Researcher: A phenylalanine on the target touches all three binding loops of our starting nanobody. The target is a DUF1311 domain-containing protein from Undibacterium, and this sequence may cover just one domain: MFATVFALLAHTAWSAQDVAVCANSKNTVELTACMNGQLELKIAKFQKYYLAAQKQDSVVWGSATALIKTQEVWETYLRQHCDSLYRREQGSARFVETAACQLRLYDARIKEIWISHLTYHDATPPVLPDPQP

The starting nanobody, numbered sequentially like the target, is: QVQLVESGGGLVQAGGSLRLSCVVSGSISNIIALGWYRQAPGKQRELVAAIINVVLEYYVDSVKGRFTISKDNAKKTVYLQMNSLKPEDTADYFCNLVRAGDGYEEVWGQGTQVTVSS

Modelled complex:
Amino acid sequence: MFATVFALLAHTAWSAQDVAVCANSKNTVELTACMNGQLELKIAKFQKYYLAAQKQDSVVWGSATALIKTQEVWETYLRQHCDSLYRREQGSARFVETAACQLRLYDARIKEIWISHLTYHDATPPVLPDPQP
Amino acid sequence: QVQLVESGGGLVQAGGSLRLSCVVSGSISNIIALGWYRQAPGKQRELVAAIINVVLEYYVDSVKGRFTISKDNAKKTVYLQMNSLKPEDTADYFCNLVRAGDGYEEVWGQGTQVTVSS
Repeated sequence: MFATVFALLAHTAWSAQDVAVCANSKNTVELTACMNGQLELKIAKFQKYYLAAQKQDSVVWGSATALIKTQEVWETYLRQHCDSLYRREQGSARFVETAACQLRLYDARIKEIWISHLTYHDATPPVLPDPQP
Repeated sequence: QVQLVESGGGLVQAGGSLRLSCVVSGSISNIIALGWYRQAPGKQRELVAAIINVVLEYYVDSVKGRFTISKDNAKKTVYLQMNSLKPEDTADYFCNLVRAGDGYEEVWGQGTQVTVSS
């Protein structure tokens, strides 16, 4: 007789941080509206960091072309990945899941842009603050 | 009240292009999704393309690479650029909006006909 622990797998659909600002939402409609507001803030933050990264690459390396190309690929990835979650869900949950998907990917992208383009190998202060998660 | 008015449909040869426009009048607060559906005679209405949750662009597989959805917030207008049109794209095209009100609220335009001749 062998008991397995697979029946006790934790549910990991989203992180608590993805919805923490929106914790007072009464239903999925309010939650989605709140999460879309957070997503607008995240996109504005992304645009700030992306613009700074383009300027940094242009000044230091003479071209932002590689960054622009990687951004195009990343946007394609975001669309295909988050669209897959939208397609698999029915009803109002699909809007919550795709908002959460975008929030997670923008956070990761902002951080990667900062690490790769807005910091230095030595003790020179970064061009912009660590975006945090 | 929110109203949607489509324009830009018409007759076009296969391989041609059209751009559909949908002007949104009224309050645009709490919009969750903006998009285009189409309905061919005798078929169910299908989602073609949408902007979901601010910036996510969704496309049905049959139009990927040929159609592009976009919006202009200042003009309150959503567009569907349709390139490399095929006879199977022939349908009534409807603008659709989903917003957060007392529940999810859908608004539909009256449609614009696209006919693609072979």

How do they meet?

Modeller: All structures and outcomes here are computed, and none is measured. That residue is the target's Phe95, in a site built from helices. The binder's CDR2 lies across the site, while CDR1 and CDR3 reach in near Phe95 and the target's Thr32.

Researcher: What does Tyr104Phe in CDR3 do?

Modeller: Predicted affinity is higher, making this candidate the current lead. The tyrosine hydrogen-bonds to the target's Thr32 and Thr28 backbone while resting against Val29, Ser92 and Phe95. Phenylalanine gives up those bonds but stays against all these residues, which suggests the ring matters more than the hydroxyl.

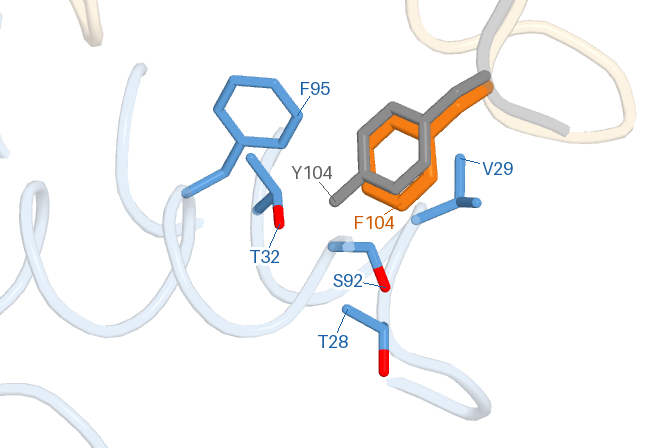
Tyr104Phe beside the target's Thr28, Val29, Thr32, Ser92 and Phe95, with the old side chain gray, the new one orange and target residues blue. These views use one predicted model apiece and draw its polar contacts as dashes; only those that persist from model to model count as bonds in the text.

Researcher: And Phe104Leu?

Modeller: That lowers predicted affinity. Of the target residues around the ring, leucine reaches only Val29. It is hydrophobic too, but probably lacks the length and flat face to span the patch.

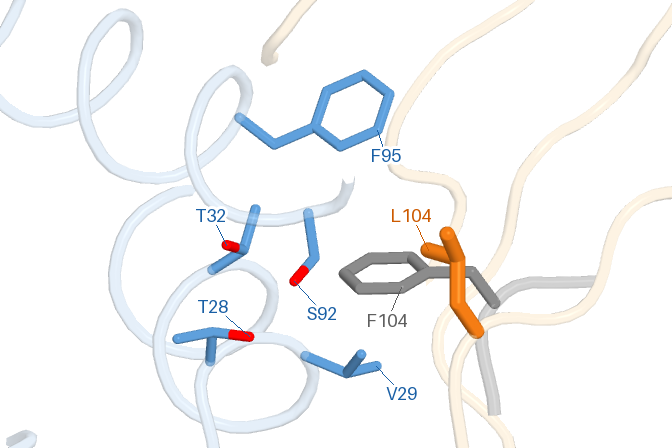
Phe104Leu with the target's Thr28, Val29, Thr32, Ser92 and Phe95.

Researcher: How about Tyr58Lys in CDR2?

Modeller: Predicted affinity falls. The tyrosine lies against the target's Asp83, Tyr86 and Arg87. Lysine keeps Tyr86 and forms a salt bridge with Asp83, but puts a positive charge near Arg87. The binder's Asp61 loses its salt bridge to that arginine, and the binder's Asn53 its hydrogen bond to the target's Ala99 backbone. Repulsion may outweigh the new pairing.

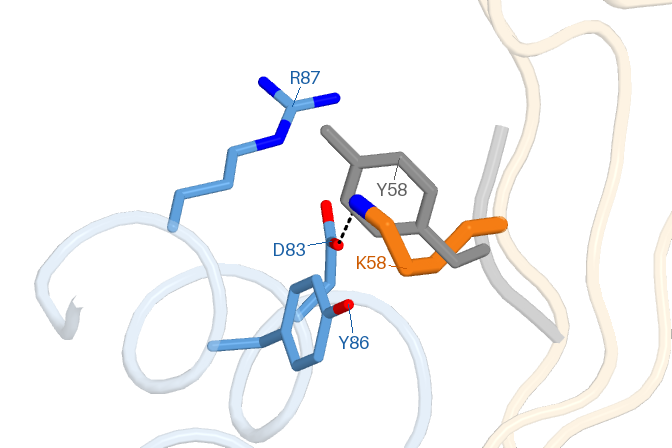
Tyr58Lys with the target's Asp83, Tyr86 and Arg87.

Researcher: What about Ile32Leu in CDR1?

Modeller: Predicted affinity is far lower, and the binder has no reliable placement. The isoleucine sits against the target's Thr32 and Phe95. Leucine branches farther from the backbone and may fit less well, though there are no trustworthy new contacts to confirm that.

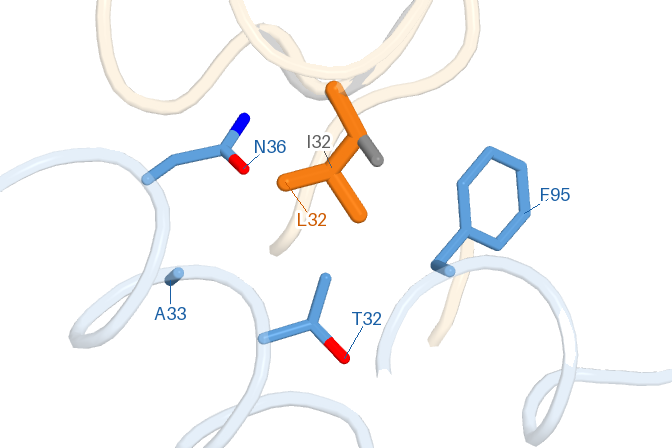
Ile32Leu with the target's Thr32, Ala33, Asn36 and Phe95.

Researcher: How does Val54Arg in CDR2 fare?

Modeller: It brings a large drop in predicted affinity, again with an uncertain pose. The valine nestles among the target's Asn36, Leu39, Glu40 and Ile43. Although arginine could in principle pair with Glu40, it is probably too long and polar for this partly hydrophobic spot.

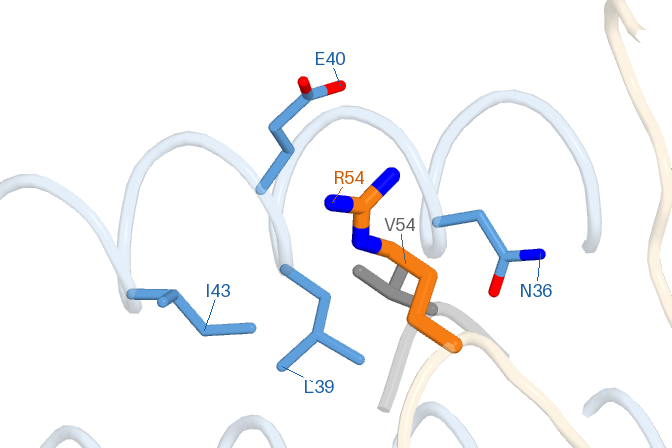
Val54Arg with the target's Asn36, Leu39, Glu40 and Ile43.

Researcher: And Tyr58His?

Modeller: Predicted affinity rises, and this becomes the current lead, keeping Phe104. Like tyrosine, histidine rests against the target's Tyr86 and Arg87, and it adds a hydrogen bond to Asp83. A compact, largely neutral ring plausibly suits a place between opposite charges. Elsewhere, the binder's Asn53 and Glu57 gain contact with the target's Phe95 and Arg79 respectively. The binder's Val98 leaves Phe95, and Asn53 gives up its bond to the target's Ala99 backbone, so that bond seems dispensable.

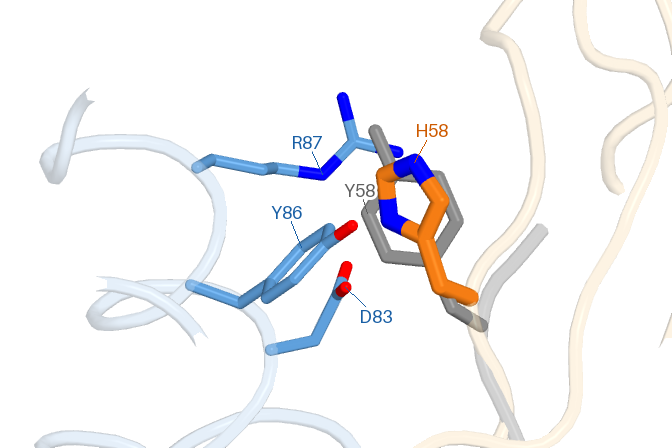
Tyr58His with the target's Asp83, Tyr86 and Arg87.

Researcher: What happens with Leu56Arg/Phe104Met?

Modeller: Together they leave predicted affinity much lower, without a dependable pose. In the current lead, CDR2's Leu56 lies against the target's Arg79, Cys82, Asp83 and Thr98. Arginine there might crowd or repel Arg79, while methionine removes the CDR3 ring from beside the target's Phe95. Either or both could be responsible.

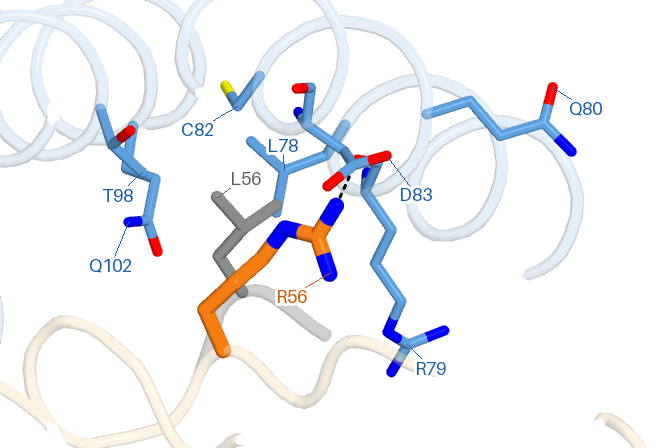
Leu56Arg with the target's Leu78, Arg79, Gln80, Cys82, Asp83, Thr98 and Gln102.

Researcher: What does Ile52Val in CDR2 change?

Modeller: Predicted affinity is about the same, so Ile52 stays. Both side chains touch the target's Tyr86 and Phe95. Valine is a carbon smaller but branches at the same point, apparently enough to meet both rings.

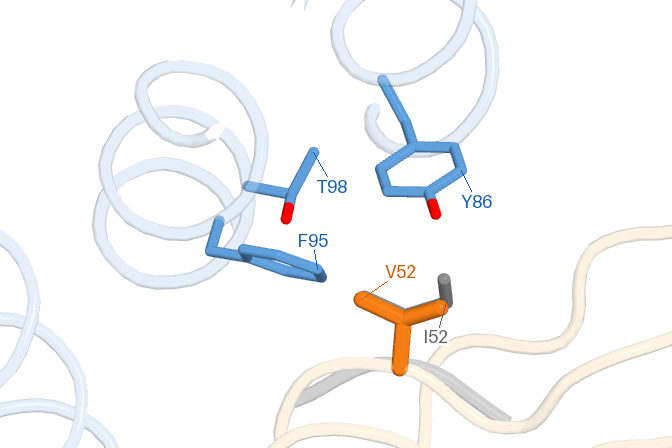
Ile52Val with the target's Tyr86, Phe95 and Thr98.

Researcher: And Ala100Arg in CDR3?

Modeller: It makes no real difference to predicted affinity, and Ala100 remains. Alanine only grazes the target's Val29 and Ala33, whereas arginine lies against them more fully. The contacts don't explain why that brings no gain.

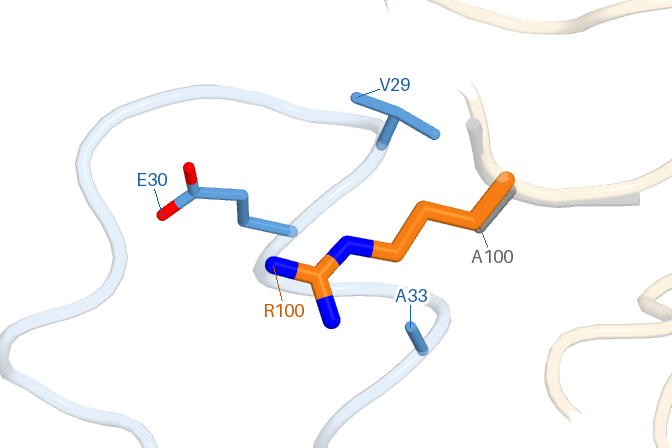
Ala100Arg with the target's Val29, Glu30 and Ala33.

Researcher: How does His58Glu compare?

Modeller: Its predicted affinity is far lower. The histidine's hydrogen bond to the target's Asp83 gives way to two negative charges close together, and its contacts with Tyr86 and Arg87 disappear. The binder's Tyr59 and Asp61 also lose their hold on Arg87, and its Glu57 leaves the target's Arg79. Repulsion probably unsettles this whole stretch.

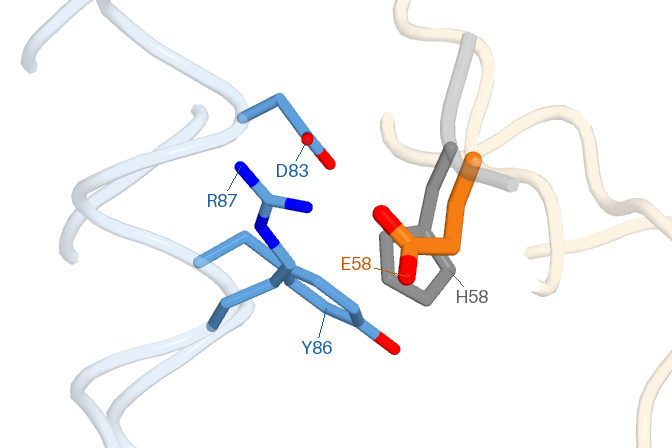
His58Glu with the target's Asp83, Tyr86 and Arg87.

Researcher: What if we restore the hydroxyl with Phe104Tyr?

Modeller: Predicted affinity is essentially unchanged, and the current lead keeps Phe104. Tyrosine retains the target's Val29, Ser92 and Phe95 and hydrogen-bonds to Thr32, but loses Thr28. Phenylalanine's earlier advantage doesn't recur alongside His58, so either ring appears to serve.

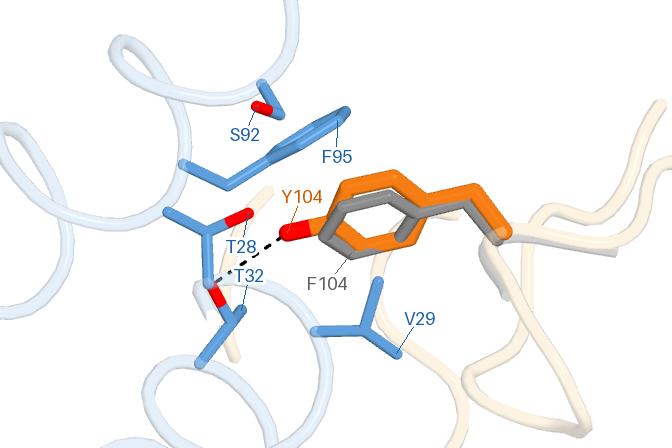
Phe104Tyr with the target's Thr28, Val29, Thr32, Ser92 and Phe95.

Researcher: And Ile52Leu/His58Arg?

Modeller: The pair lowers predicted affinity. Leucine keeps the target's Tyr86 but loses Phe95. Arginine touches Tyr86 and makes a salt bridge with the target's Asp83, yet, like lysine, brings positive charge near Arg87. The binder's Asn53 leaves Phe95 and its Tyr59 loses the backbone hydrogen bond to Arg87, while its Asn30 gains the target's Ala33. The two substitutions' effects can't be separated.

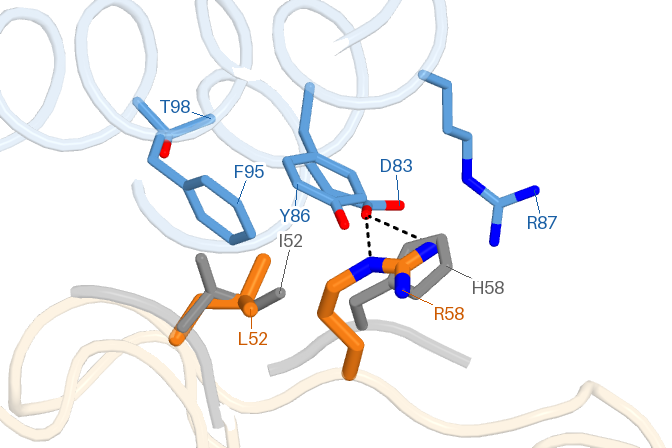
Ile52Leu/His58Arg with the target's Asp83, Tyr86, Arg87, Phe95 and Thr98.

Researcher: What about Ile28Val/Glu57Pro?

Modeller: This candidate has higher predicted affinity and becomes the current lead, carrying both substitutions forward. Position 28 in CDR1 has no consistent target contact before or after, and CDR2's proline touches the target's Arg79 as the glutamate does. The contacts therefore don't explain the gain. Proline may steady the loop, but neither substitution can be credited alone.

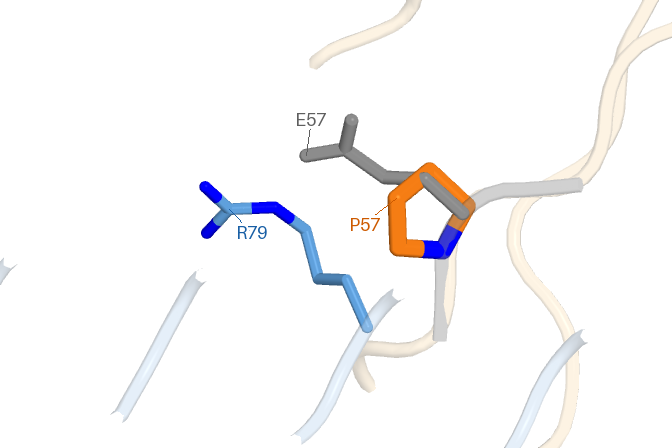
Glu57Pro with the target's Arg79.

Researcher: How does Val55Ile in CDR2 do?

Modeller: Predicted affinity holds level, so Val55 stays. Isoleucine keeps valine's contact with the target's Ile43 and also reaches Tyr106. There seems to be room for the extra carbon, but little reward.

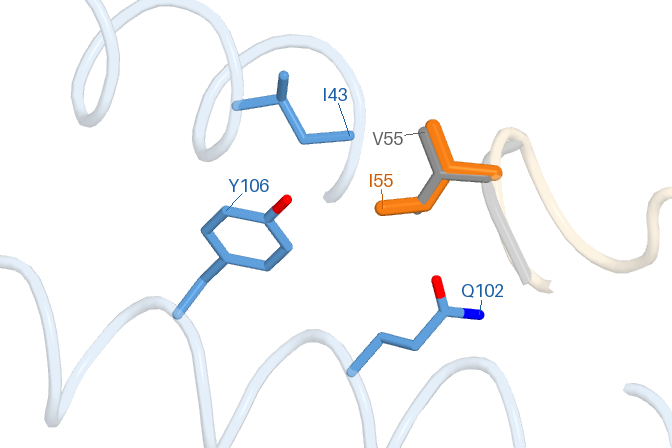
Val55Ile with the target's Ile43, Gln102 and Tyr106.

Researcher: And Phe104Asp?

Modeller: Predicted affinity drops sharply. Aspartate keeps none of the ring's target contacts and forms no stable replacements. The binder's Asn53 also loses the target's Phe95 and its backbone hydrogen bond to Gln102. A short, charged side chain probably favors water over this largely nonpolar patch.

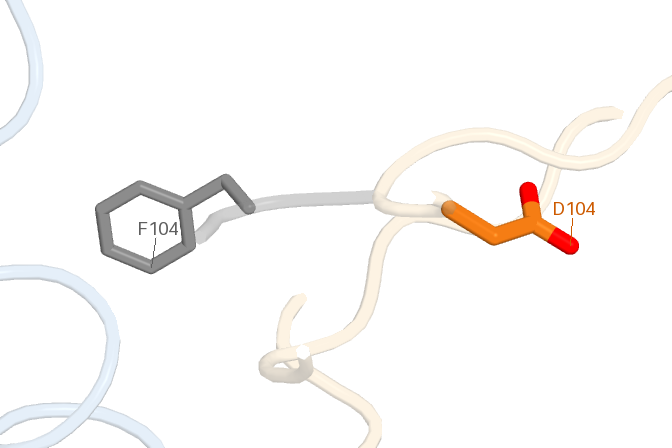
Phe104Asp, with the old binder laid onto the new pose and no target residue close enough to draw.

Researcher: What does Ile32Leu do in the current lead?

Modeller: Predicted affinity is lower, though less drastically than before. This time there is a pose to read: leucine keeps the target's Thr32 and Phe95 and adds Asn36. The binder's Asn53 loses its close fit against Asn36 and Phe95 and its backbone bond to the target's Gln102. It does regain the bond to the target's Ala99, and the binder's Ala100 meets the target's Ala33. Leucine's shape may be nudging Asn53 out of position.

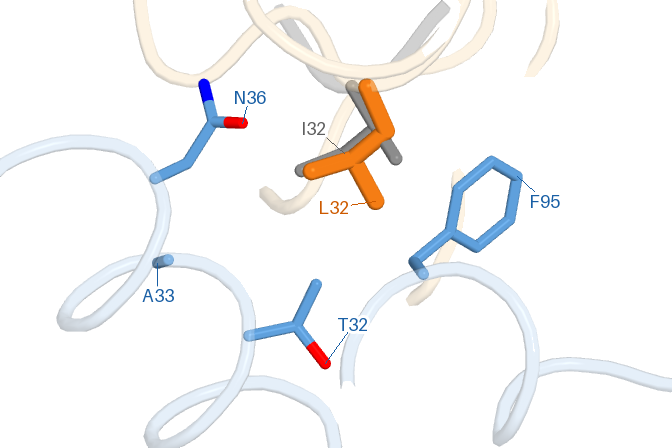
Ile32Leu with the target's Thr32, Ala33, Asn36 and Phe95.

Researcher: Which candidate is best overall?

Modeller: The one carrying Ile28Val/Glu57Pro/Tyr58His/Tyr104Phe. Its predicted affinity is far higher than the starting nanobody's, with moderate confidence in the interface. Its sequence is: QVQLVESGGGLVQAGGSLRLSCVVSGSVSNIIALGWYRQAPGKQRELVAAIINVVLPHYVDSVKGRFTISKDNAKKTVYLQMNSLKPEDTADYFCNLVRAGDGFEEVWGQGTQVTVSS

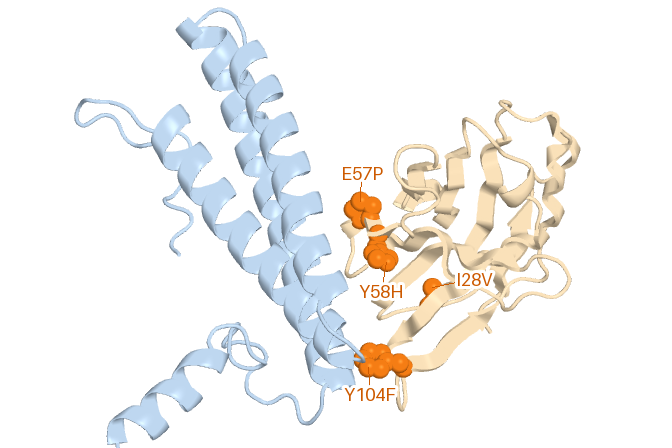
The final complex, with the target pale blue, the binder pale orange and side chains that differ from the start as orange spheres.

Researcher: So what does this target want from a binder?

Modeller: Around the target's Phe95, the predictions favor an aromatic ring at binder position 104, isoleucine at 32, and isoleucine or valine at 52. At position 58 they favor histidine, which hydrogen-bonds to the target's Asp83 while resting against Tyr86 and Arg87.

The best design also keeps Val54 and Leu56 as hydrophobic contacts against the helices. Its Asn53 hydrogen-bonds to the target's Asn36, Thr98 and Gln102, and its Tyr59 backbone and Asp61 hold the target's Arg87, though these three binder positions go untested. Val28 and Pro57 are favored as a pair, while extra bulk at 55 or 100 brings no predicted gain.

The predictions argue against leucine at 32, arginine at 54, leucine or aspartate at 104, and a full charge at 58, especially a negative one between the target's Asp83 and Arg87.